Biochemist: The target is an excisionase family DNA-binding protein from Mycobacteriales: MSHKALNKSHYRTYGDAMTENSAEQVARLHRIDSARERLGIGRSKIFELIASGELRSVKIGRTRLIPESAIIELIDRLENGVA

The starting antibody Fv, numbered sequentially along each chain, is: VH: QVQLVQSGAEVKKPGSSVKVSCKASGGSFSDPTYHWVRQAPGQGLEWMGEIFPEDGVTDYNQRFKGRVTITADESTSTAYMELSSLRSEDTAVYYCARRSLEVYTHALDIWGQGTLVTVSS VL: DIVMTQTPLSLSVTPGQPASISCRSSQSVRLSKSTNVLHWYLQKPGQSPQLLIYEASNRASGVPDRFSGSGSGTDFTLKISRVEAEDVGVYYCMQSLLGKYTFGQGTKLEIK

The two are predicted to dock like this:
């Protein structure tokens, strides 16, 4: 399944802008431990993926978090073999 | 405003080592990755390696085969690149650069001023 | 390693005229359907490289709109719609796929 279907739930359009967000996307940020567990990898590997640009992250204050959409995009690339 | 300020020019003998510093200011030091890129006189740009200070993870261009060591000191907001077993062909300007993980462009967006390292007998 | 090949290696342009620089990679630099990790830099004489275009087509902050990038996969183009004197320097493409970075050989732009 492509990430497009999951990312649609991320928004609501203005117009009905604040309420449009009806797709199956999940707007969630994960701590490193949660993201690591979901991906089934160790801490060193998740930081390698962040550093290489394969896995997107954001910061809130001092806390680095992994968007749910980033995890989904990484899994999709791994399943579909994008080089 | 984010800035990267590098240490001054150096003259080195073959077989020695050089350590170039790159001090970051105007943002959180540990948030981005820091990269080293060199340019021999009249030549193009060559990526040497990177460090992610938040975890200390590094990655190197295999072309340097363990002659390059990149480190970071969070207390001084400074990244370092050390090149050992210097040869005359290592004469180059050495740049530090950063990649923001917040803007997330995959690009090296801020560059230091460069450090000329001259290796001569 | 992904090899980046630029053409031409130098060009001389009359002020106000367009310029076009090609960058080709030995393998695709596509990270996803919408993302090609191919970037353009300008190194003005005596200066550090500066980012012009990131991810093939996005202008970096403060870059004039006369600069544009296009392309995908293995073939990319930087265009300058009206060359100005301040555009003199060496232009480099760079790929950043999977945390490995390689540059093209550079294209020197001079004013005629």
């Amino acid at each position: 399944m492509s990430h497009k279907a999951l990312n649609k739930s991320h928004y609501r359009t203005y117009g009905d802008a604040m309420t449009e967000n009806s797709a199956e996307q999940v707007a969630r940020l994960h701590r490193i431990d949660s993201a690591r567990e979901r991906l089934g990898i160790g801490r060193s590997k998740i930081f390698e993926l962040i550093a290489s640009g394969e896995l997107r992250s954001v910061k809130i204050g001092r806390t680095r978090l992994i968007p749910e959409s980033a995890i989904i995009e990484l899994i999709d690339r791994l399943e579909n073999g994008v080089a | 405003q984010v800035q990267l300020v590098q240490s001054g020019a150096e003259v080195k003998k073959p077989g020695s080592s050089v350590k170039v510093s790159c001090k970051a200011s105007g943002g959180s030091f540990s948030d981005p990755t820091y990269h080293w890129v060199r340019q021999a006189p009249g030549q193009g740009l060559e990526w040497m390696g990177e460090i992610f200070p938040e975890d200390g993870v590094t990655d190197y261009n295999q072309r340097f085969k363990g002659r390059v060591t990149i480190t970071a000191d969070e207390s001084t907001s400074t990244a370092y690149m050390e090149l050992s077993s210097l040869r005359s062909e290592d004469t180059a300007v050495y740049y530090c650069a950063r990649r923001s993980l917040e803007v997330y462009t995959h690009a090296l967006d801020i560059w230091g001023q460069g450090t000329l390292v001259t290796v001569s007998s | 390693d992904i090899v980046m090949t630029q053409t031409p290696l130098s060009l001389s342009v009359t002020p106000g005229q367009p310029a076009s620089i090609s960058c080709r990679s030995s393998q695709s630099v596509r990270l996803s359907k919408s993302t090609n990790v191919l970037h353009w830099y300008l190194q003005k004489p005596g200066q550090s490289p500066q980012l012009l275009i990131y991810e093939a087509s996005n202008r970096a902050s403060g870059v004039p709109d006369r600069f544009s990038g296009s392309g995908s996969g293995t073939d990319f183009t930087l265009k300058i719609s009206r060359v100005e004197a301040e555009d003199v320097g060496v232009y480099y493409c760079m790929q950043s796929l999977l945390g490995k970075y390689t540059f093209g050989q550079g294209t020197k732009l001079e004013i005629k």

Structural biologist: All the structures and binding effects here are computed predictions, not measurements.

Biochemist: True or false: heavy-chain Tyr104 to Pro strengthens predicted binding.

Structural biologist: False; predicted binding gets far weaker. In CDR-H3, the tyrosine hydrogen-bonds to the backbone of target Gly53 and Leu55 and rests against Gly53 and Arg56. With proline, the antibody has no reliable placement on the target. Proline lacks the aromatic ring and hydroxyl and restricts the backbone, so both lost contacts and an altered loop could contribute.

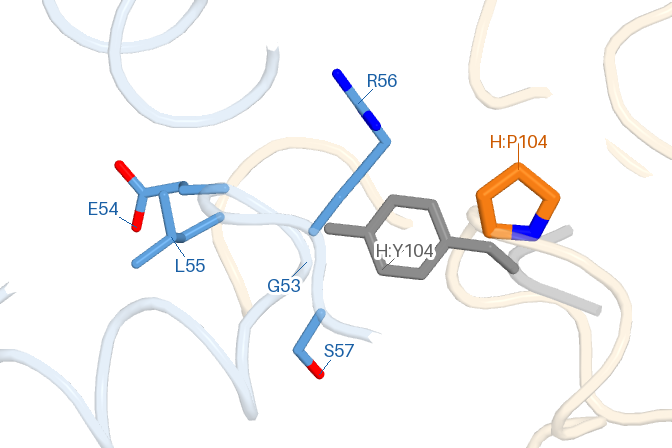
Heavy-chain Tyr104 to Pro is overlaid on the earlier pose near target Gly53, Leu55 and Arg56, with the old side chain gray, the new one orange and target residues blue. Dashes in these pictures mark polar contacts in a single prediction; the text goes by what most predictions agree on, which may be fewer bonds.

Biochemist: Is heavy-chain Thr33 to Asn an upgrade or a downgrade?

Structural biologist: A large predicted downgrade. This CDR-H1 threonine sits against Ala51 in a target helix, and the mutant gives no convincing complex. Threonine's methyl group probably suits that small nonpolar spot better than a longer, polar amide.

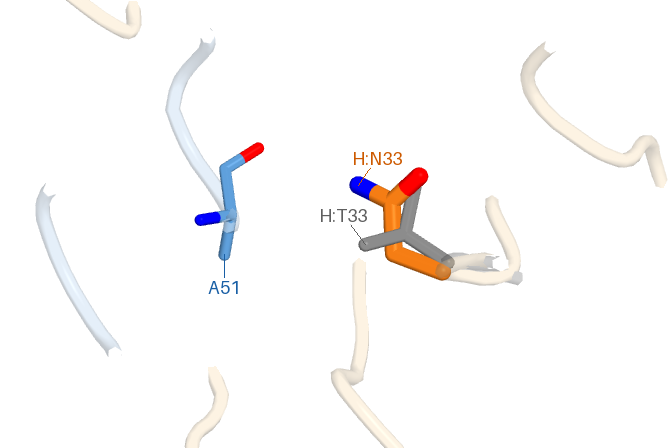
Heavy-chain Thr33 to Asn is overlaid on the earlier pose beside target Ala51.

Biochemist: Is the heavy-chain Tyr104 to Val mutant expected to bind more strongly than the working design, still our starting sequence?

Structural biologist: No, it is expected to bind far more weakly. Tyrosine's hydrogen bonds and packing around target Gly53 give way to an uncertain binding arrangement. Valine lacks proline's backbone restriction, so the shared problem is probably the loss of tyrosine's reach and hydrogen bonding.

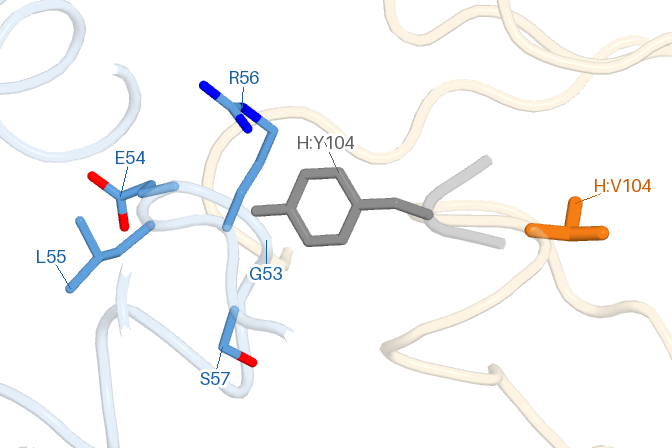
Heavy-chain Tyr104 to Val is shown with target Gly53 through Ser57.

Biochemist: Does heavy-chain Phe52 to Ile gain or lose predicted affinity?

Structural biologist: It loses a great deal of predicted affinity. The CDR-H2 phenylalanine lies against target Phe47, Ile50 and Ala51 on the helix and Arg64 on a strand. With isoleucine, no dependable complex emerges. Both side chains are hydrophobic, which suggests that shape matters here too.

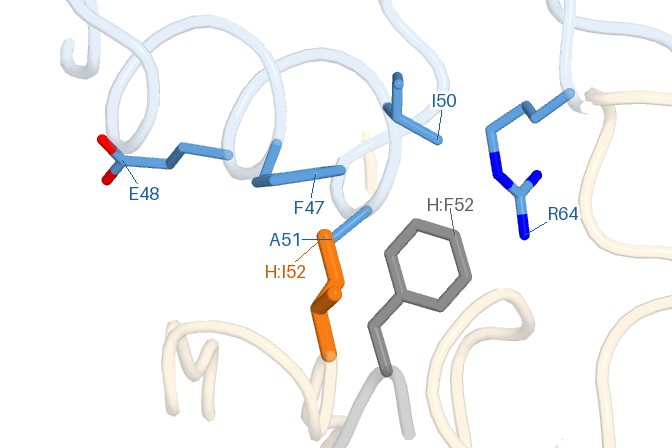
Heavy-chain Phe52 to Ile is shown with target Phe47, Ile50, Ala51 and Arg64.

Biochemist: True or false: light-chain Leu31 to Phe strengthens modelled binding.

Structural biologist: True, modelled binding improves. The CDR-L1 leucine contacts only target Arg77, whereas phenylalanine also reaches Gly53 and Glu54 in a target loop. The broader ring seems to span the space between that loop and the helix bearing Arg77. This mutant becomes the working design.

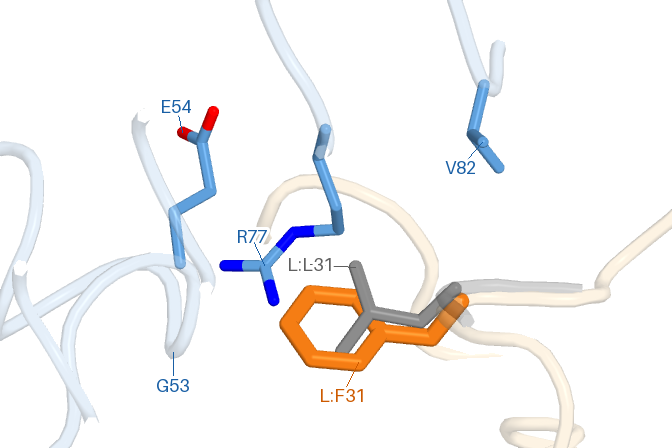
Light-chain Leu31 to Phe is shown with target Gly53, Glu54 and Arg77.

Biochemist: Is heavy-chain His106 to Ile a step up or down?

Structural biologist: A long step down in predicted binding. The CDR-H3 histidine lies against target Gly53, and the mutant cannot be placed with confidence. Glycine leaves its backbone exposed, and a flat ring may fit there better than a branched side chain.

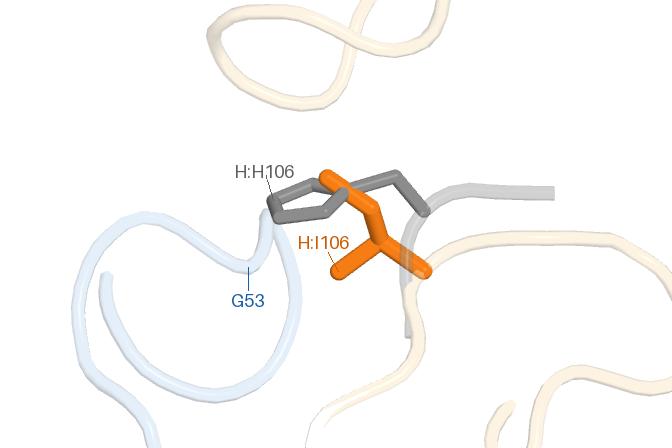
Heavy-chain His106 to Ile is shown beside target Gly53.

Biochemist: Does heavy-chain Arg99 to Trp make a stronger predicted binder than the working design?

Structural biologist: No, the prediction is far weaker. This CDR-H3 arginine hydrogen-bonds to the backbone of target Ala51, while tryptophan leaves the complex poorly defined. Its rigid bulk probably cannot put a hydrogen-bond donor where the long, flexible arginine does.

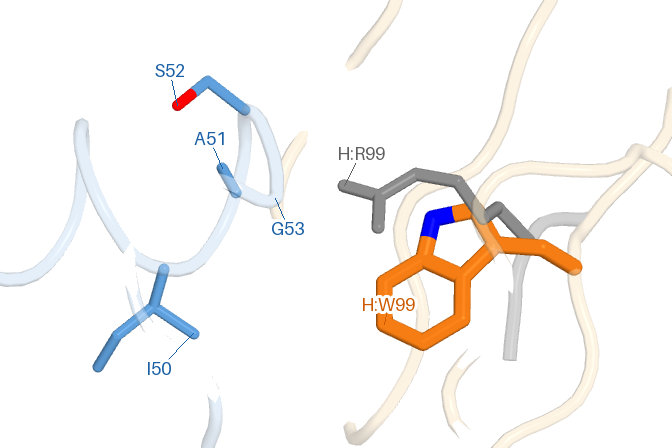
Heavy-chain Arg99 to Trp is overlaid on the earlier pose near target Ile50 through Gly53.

Biochemist: Explain whether heavy-chain Glu54 to Tyr gains or loses computed affinity.

Structural biologist: Computed affinity falls sharply. The CDR-H2 glutamate forms a salt bridge with target Arg64 and touches both that residue and Phe47. The mutant has no trustworthy binding arrangement. Tyrosine could offer packing but carries no negative charge, so the missing salt bridge is a likely cause.

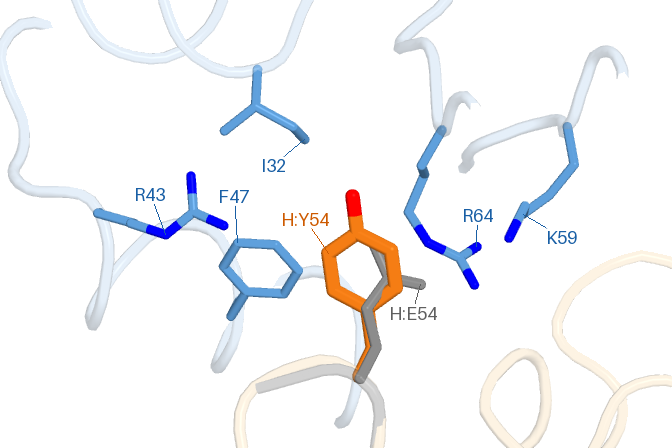
Heavy-chain Glu54 to Tyr is overlaid on the earlier pose near target Phe47, Lys59 and Arg64.

Biochemist: True or false: heavy-chain Asp55 to Tyr strengthens predicted binding.

Structural biologist: True, predicted binding improves. The CDR-H2 aspartate forms a salt bridge with target Arg43 and contacts Phe47. Tyrosine gives up that bridge and lies against target Phe47 and Arg64, while heavy-chain Glu54 gains a salt bridge to target Lys59.

There are costs: heavy-chain Phe52 and Glu54 lose contact with target Phe47, and light-chain Phe31 with target Gly53. The aromatic packing and new charge pairing apparently outweigh them, and the substitution joins the working design.

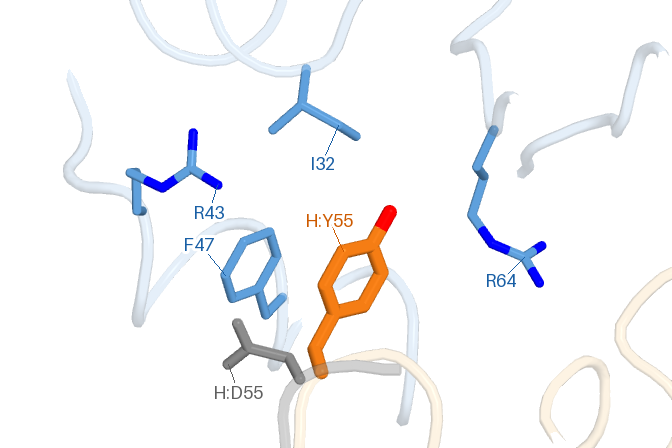
Heavy-chain Asp55 to Tyr is shown with target Arg43, Phe47 and Arg64.

Biochemist: Is heavy-chain Phe52 to Leu an upgrade or a downgrade?

Structural biologist: Neither; the prediction is a sideways move. Phenylalanine now touches target Ile50, Ala51 and Arg64. Leucine keeps only Ala51, but heavy-chain Tyr55 picks up target Ile50, perhaps compensating. The contrast with isoleucine could reflect leucine's different branching or the changed background, since the isoleucine mutant lacks that neighbouring tyrosine. The working design keeps phenylalanine.

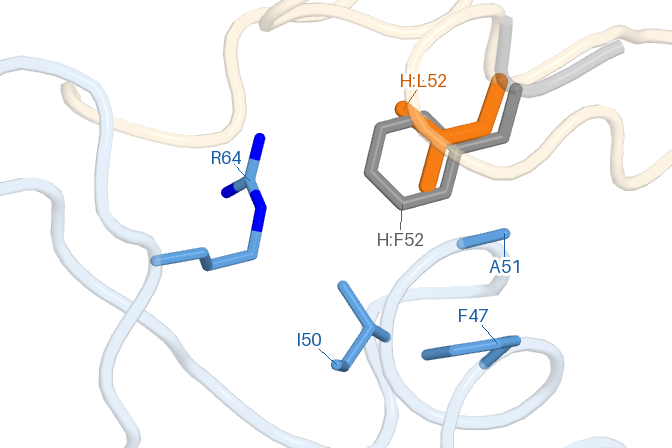
Heavy-chain Phe52 to Leu is shown with target Ile50, Ala51 and Arg64.

Biochemist: Is the light-chain Leu98 to Arg mutant a stronger predicted binder than the working design?

Structural biologist: No, it is predicted to be equivalent. Either residue at this CDR-L3 position rests against target Glu54. Arginine forms no salt bridge despite the opposite charges, so it may simply supply similar packing. Leucine stays.

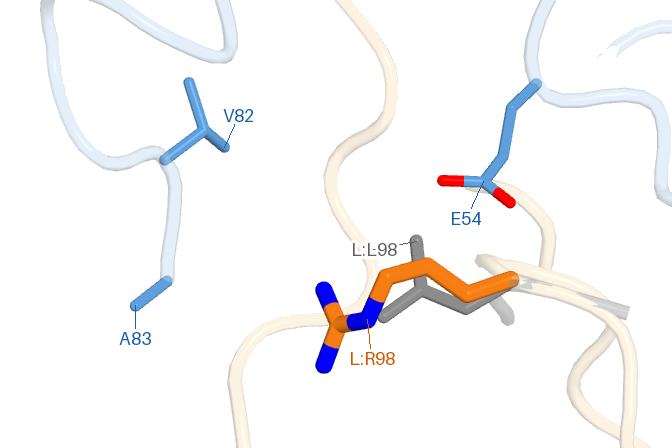
Light-chain Leu98 to Arg is shown with target Glu54, Val82 and Ala83.

Biochemist: Does heavy-chain Glu50 to Phe gain or lose modelled affinity?

Structural biologist: It gains modelled affinity. The CDR-H2 glutamate only grazes target Ala51, whereas phenylalanine sits firmly against it. A nonpolar ring is plausibly a better neighbour for alanine's methyl group than a charged carboxylate, which is costly to remove from water. The working design takes this substitution.

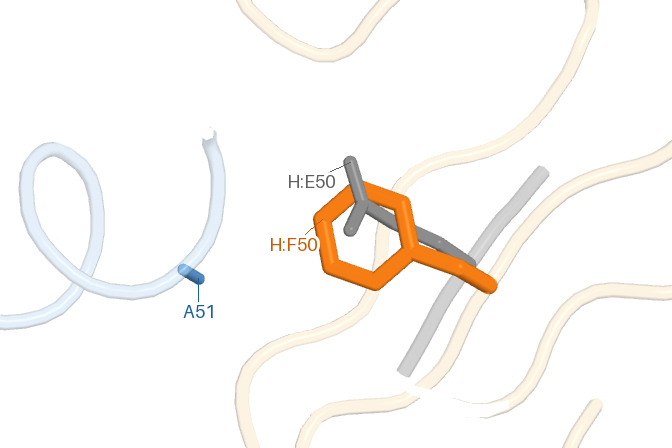
Heavy-chain Glu50 to Phe is shown beside target Ala51.

Biochemist: True or false: in this updated background, light-chain Leu98 to Arg strengthens predicted binding.

Structural biologist: False; predicted binding is essentially unchanged. Arginine retains leucine's contact with target Glu54 and adds Ala83, the target's last residue. Chain ends are often mobile, so touching one may be worth little. Leucine again stays.

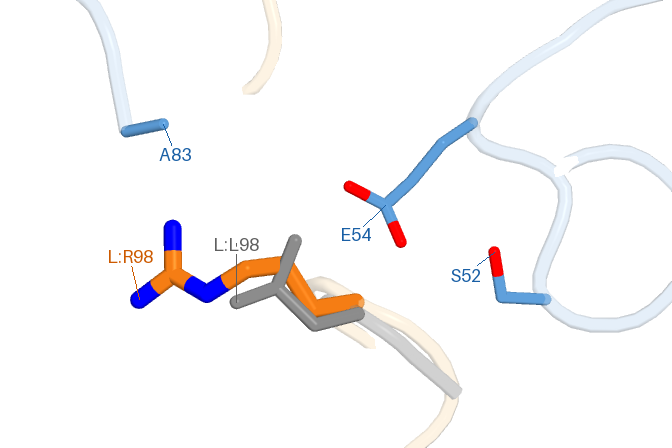
Light-chain Leu98 to Arg is shown with target Ser52, Glu54 and Ala83.

Biochemist: Is heavy-chain Arg99 to His an upgrade or a downgrade?

Structural biologist: A predicted downgrade. The hydrogen bond to the backbone of target Ala51 disappears, and histidine makes no consistent target contact. Heavy-chain Tyr104 gains packing against target Arg56, apparently too little to compensate. Together with the tryptophan mutant, this suggests the site needs a long, flexible donor. Arginine is retained.

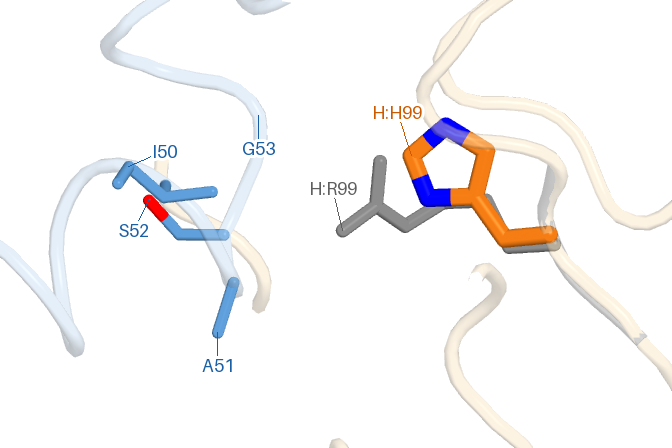
Heavy-chain Arg99 to His is shown with target Ile50 through Gly53.

Biochemist: Is the heavy-chain Val57 to Tyr mutant expected to bind more strongly than the working design?

Structural biologist: No, expected binding is about the same. The CDR-H2 valine contacts target Phe47, Glu48 and Ala51; tyrosine keeps Glu48 and Ala51 as the antibody shifts position. Heavy-chain Phe52 regains target Phe47, while heavy-chain Tyr55 leaves target Arg64 to touch and hydrogen-bond with target Ser44. Gains and losses seem to cancel, and valine stays.

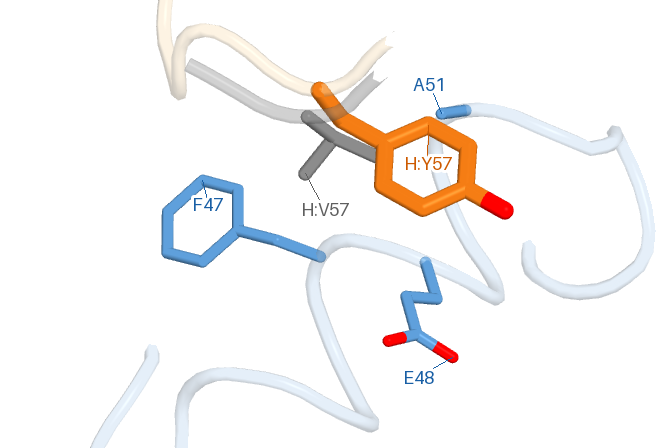
Heavy-chain Val57 to Tyr is shown with target Phe47, Glu48 and Ala51.

Biochemist: Explain whether heavy-chain Glu102 to Gln gains or loses computed affinity.

Structural biologist: Neither; computed affinity is conserved. The CDR-H3 glutamate only brushes target Ser57, Val58, Lys59 and Arg64, and glutamine has no persistent contact. The charge probably contributes little without a salt bridge to those basic neighbours. The working design is unchanged.

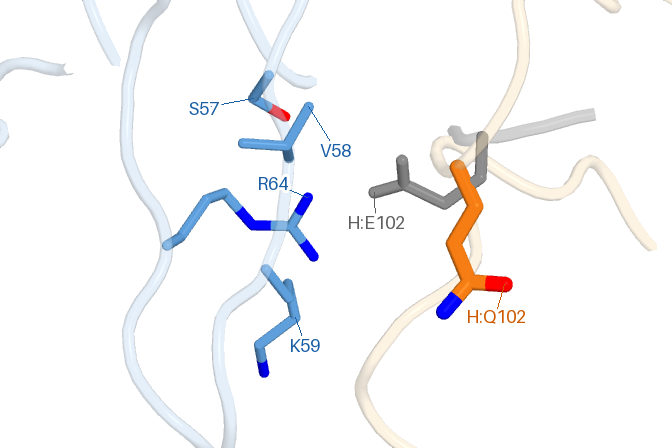
Heavy-chain Glu102 to Gln is shown with target Ser57, Val58, Lys59 and Arg64.

Biochemist: Which design comes out best overall?

Structural biologist: The one combining light-chain Leu31 to Phe, heavy-chain Asp55 to Tyr and heavy-chain Glu50 to Phe. Its predicted binding is far better than the starting design's, although confidence in its interface is only moderate.

Its sequence is: VH: QVQLVQSGAEVKKPGSSVKVSCKASGGSFSDPTYHWVRQAPGQGLEWMGFIFPEYGVTDYNQRFKGRVTITADESTSTAYMELSSLRSEDTAVYYCARRSLEVYTHALDIWGQGTLVTVSS VL: DIVMTQTPLSLSVTPGQPASISCRSSQSVRFSKSTNVLHWYLQKPGQSPQLLIYEASNRASGVPDRFSGSGSGTDFTLKISRVEAEDVGVYYCMQSLLGKYTFGQGTKLEIK

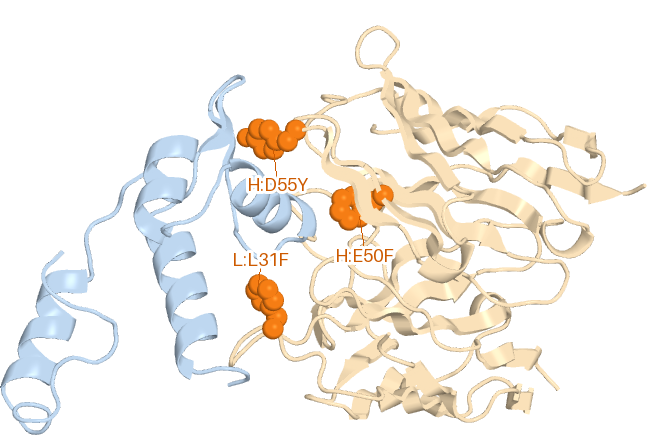
The whole final complex is shown with the target pale blue, the binder pale orange and the side chains that differ from the start as orange spheres.

Biochemist: So what does this target want from a binder?

Structural biologist: The predictions favor nonpolar cover over the target helix from Phe47 to Ala51, supplied by aromatic heavy-chain Phe50, Phe52 and Tyr55 and compact Thr33 and Val57. They also favor flat rings against the target's Gly53 loop, from heavy-chain His106 and light-chain Phe31, the latter extending to target Arg77.

Among polar contacts, they favor a long donor, heavy-chain Arg99, at the backbone of target Ala51, and an acid, heavy-chain Glu54, paired with target Lys59 and Arg64. Heavy-chain Asp31 engages the same basic patch, though no mutant tests it. Heavy-chain Tyr104 looks worth keeping, since both replacements fare badly in the starting design, but it is not among the final design's steady contacts.

The predictions argue against asparagine at heavy-chain 33, isoleucine at heavy-chain 52 or 106, and rings in place of heavy-chain Glu54 or Arg99. They show no benefit from arginine at light-chain 98, tyrosine at heavy-chain 57 or neutralizing heavy-chain 102. Overall, they favor adding aromatic packing around the target helix and loop while preserving the Ala51 hydrogen bond and Arg64 salt bridge.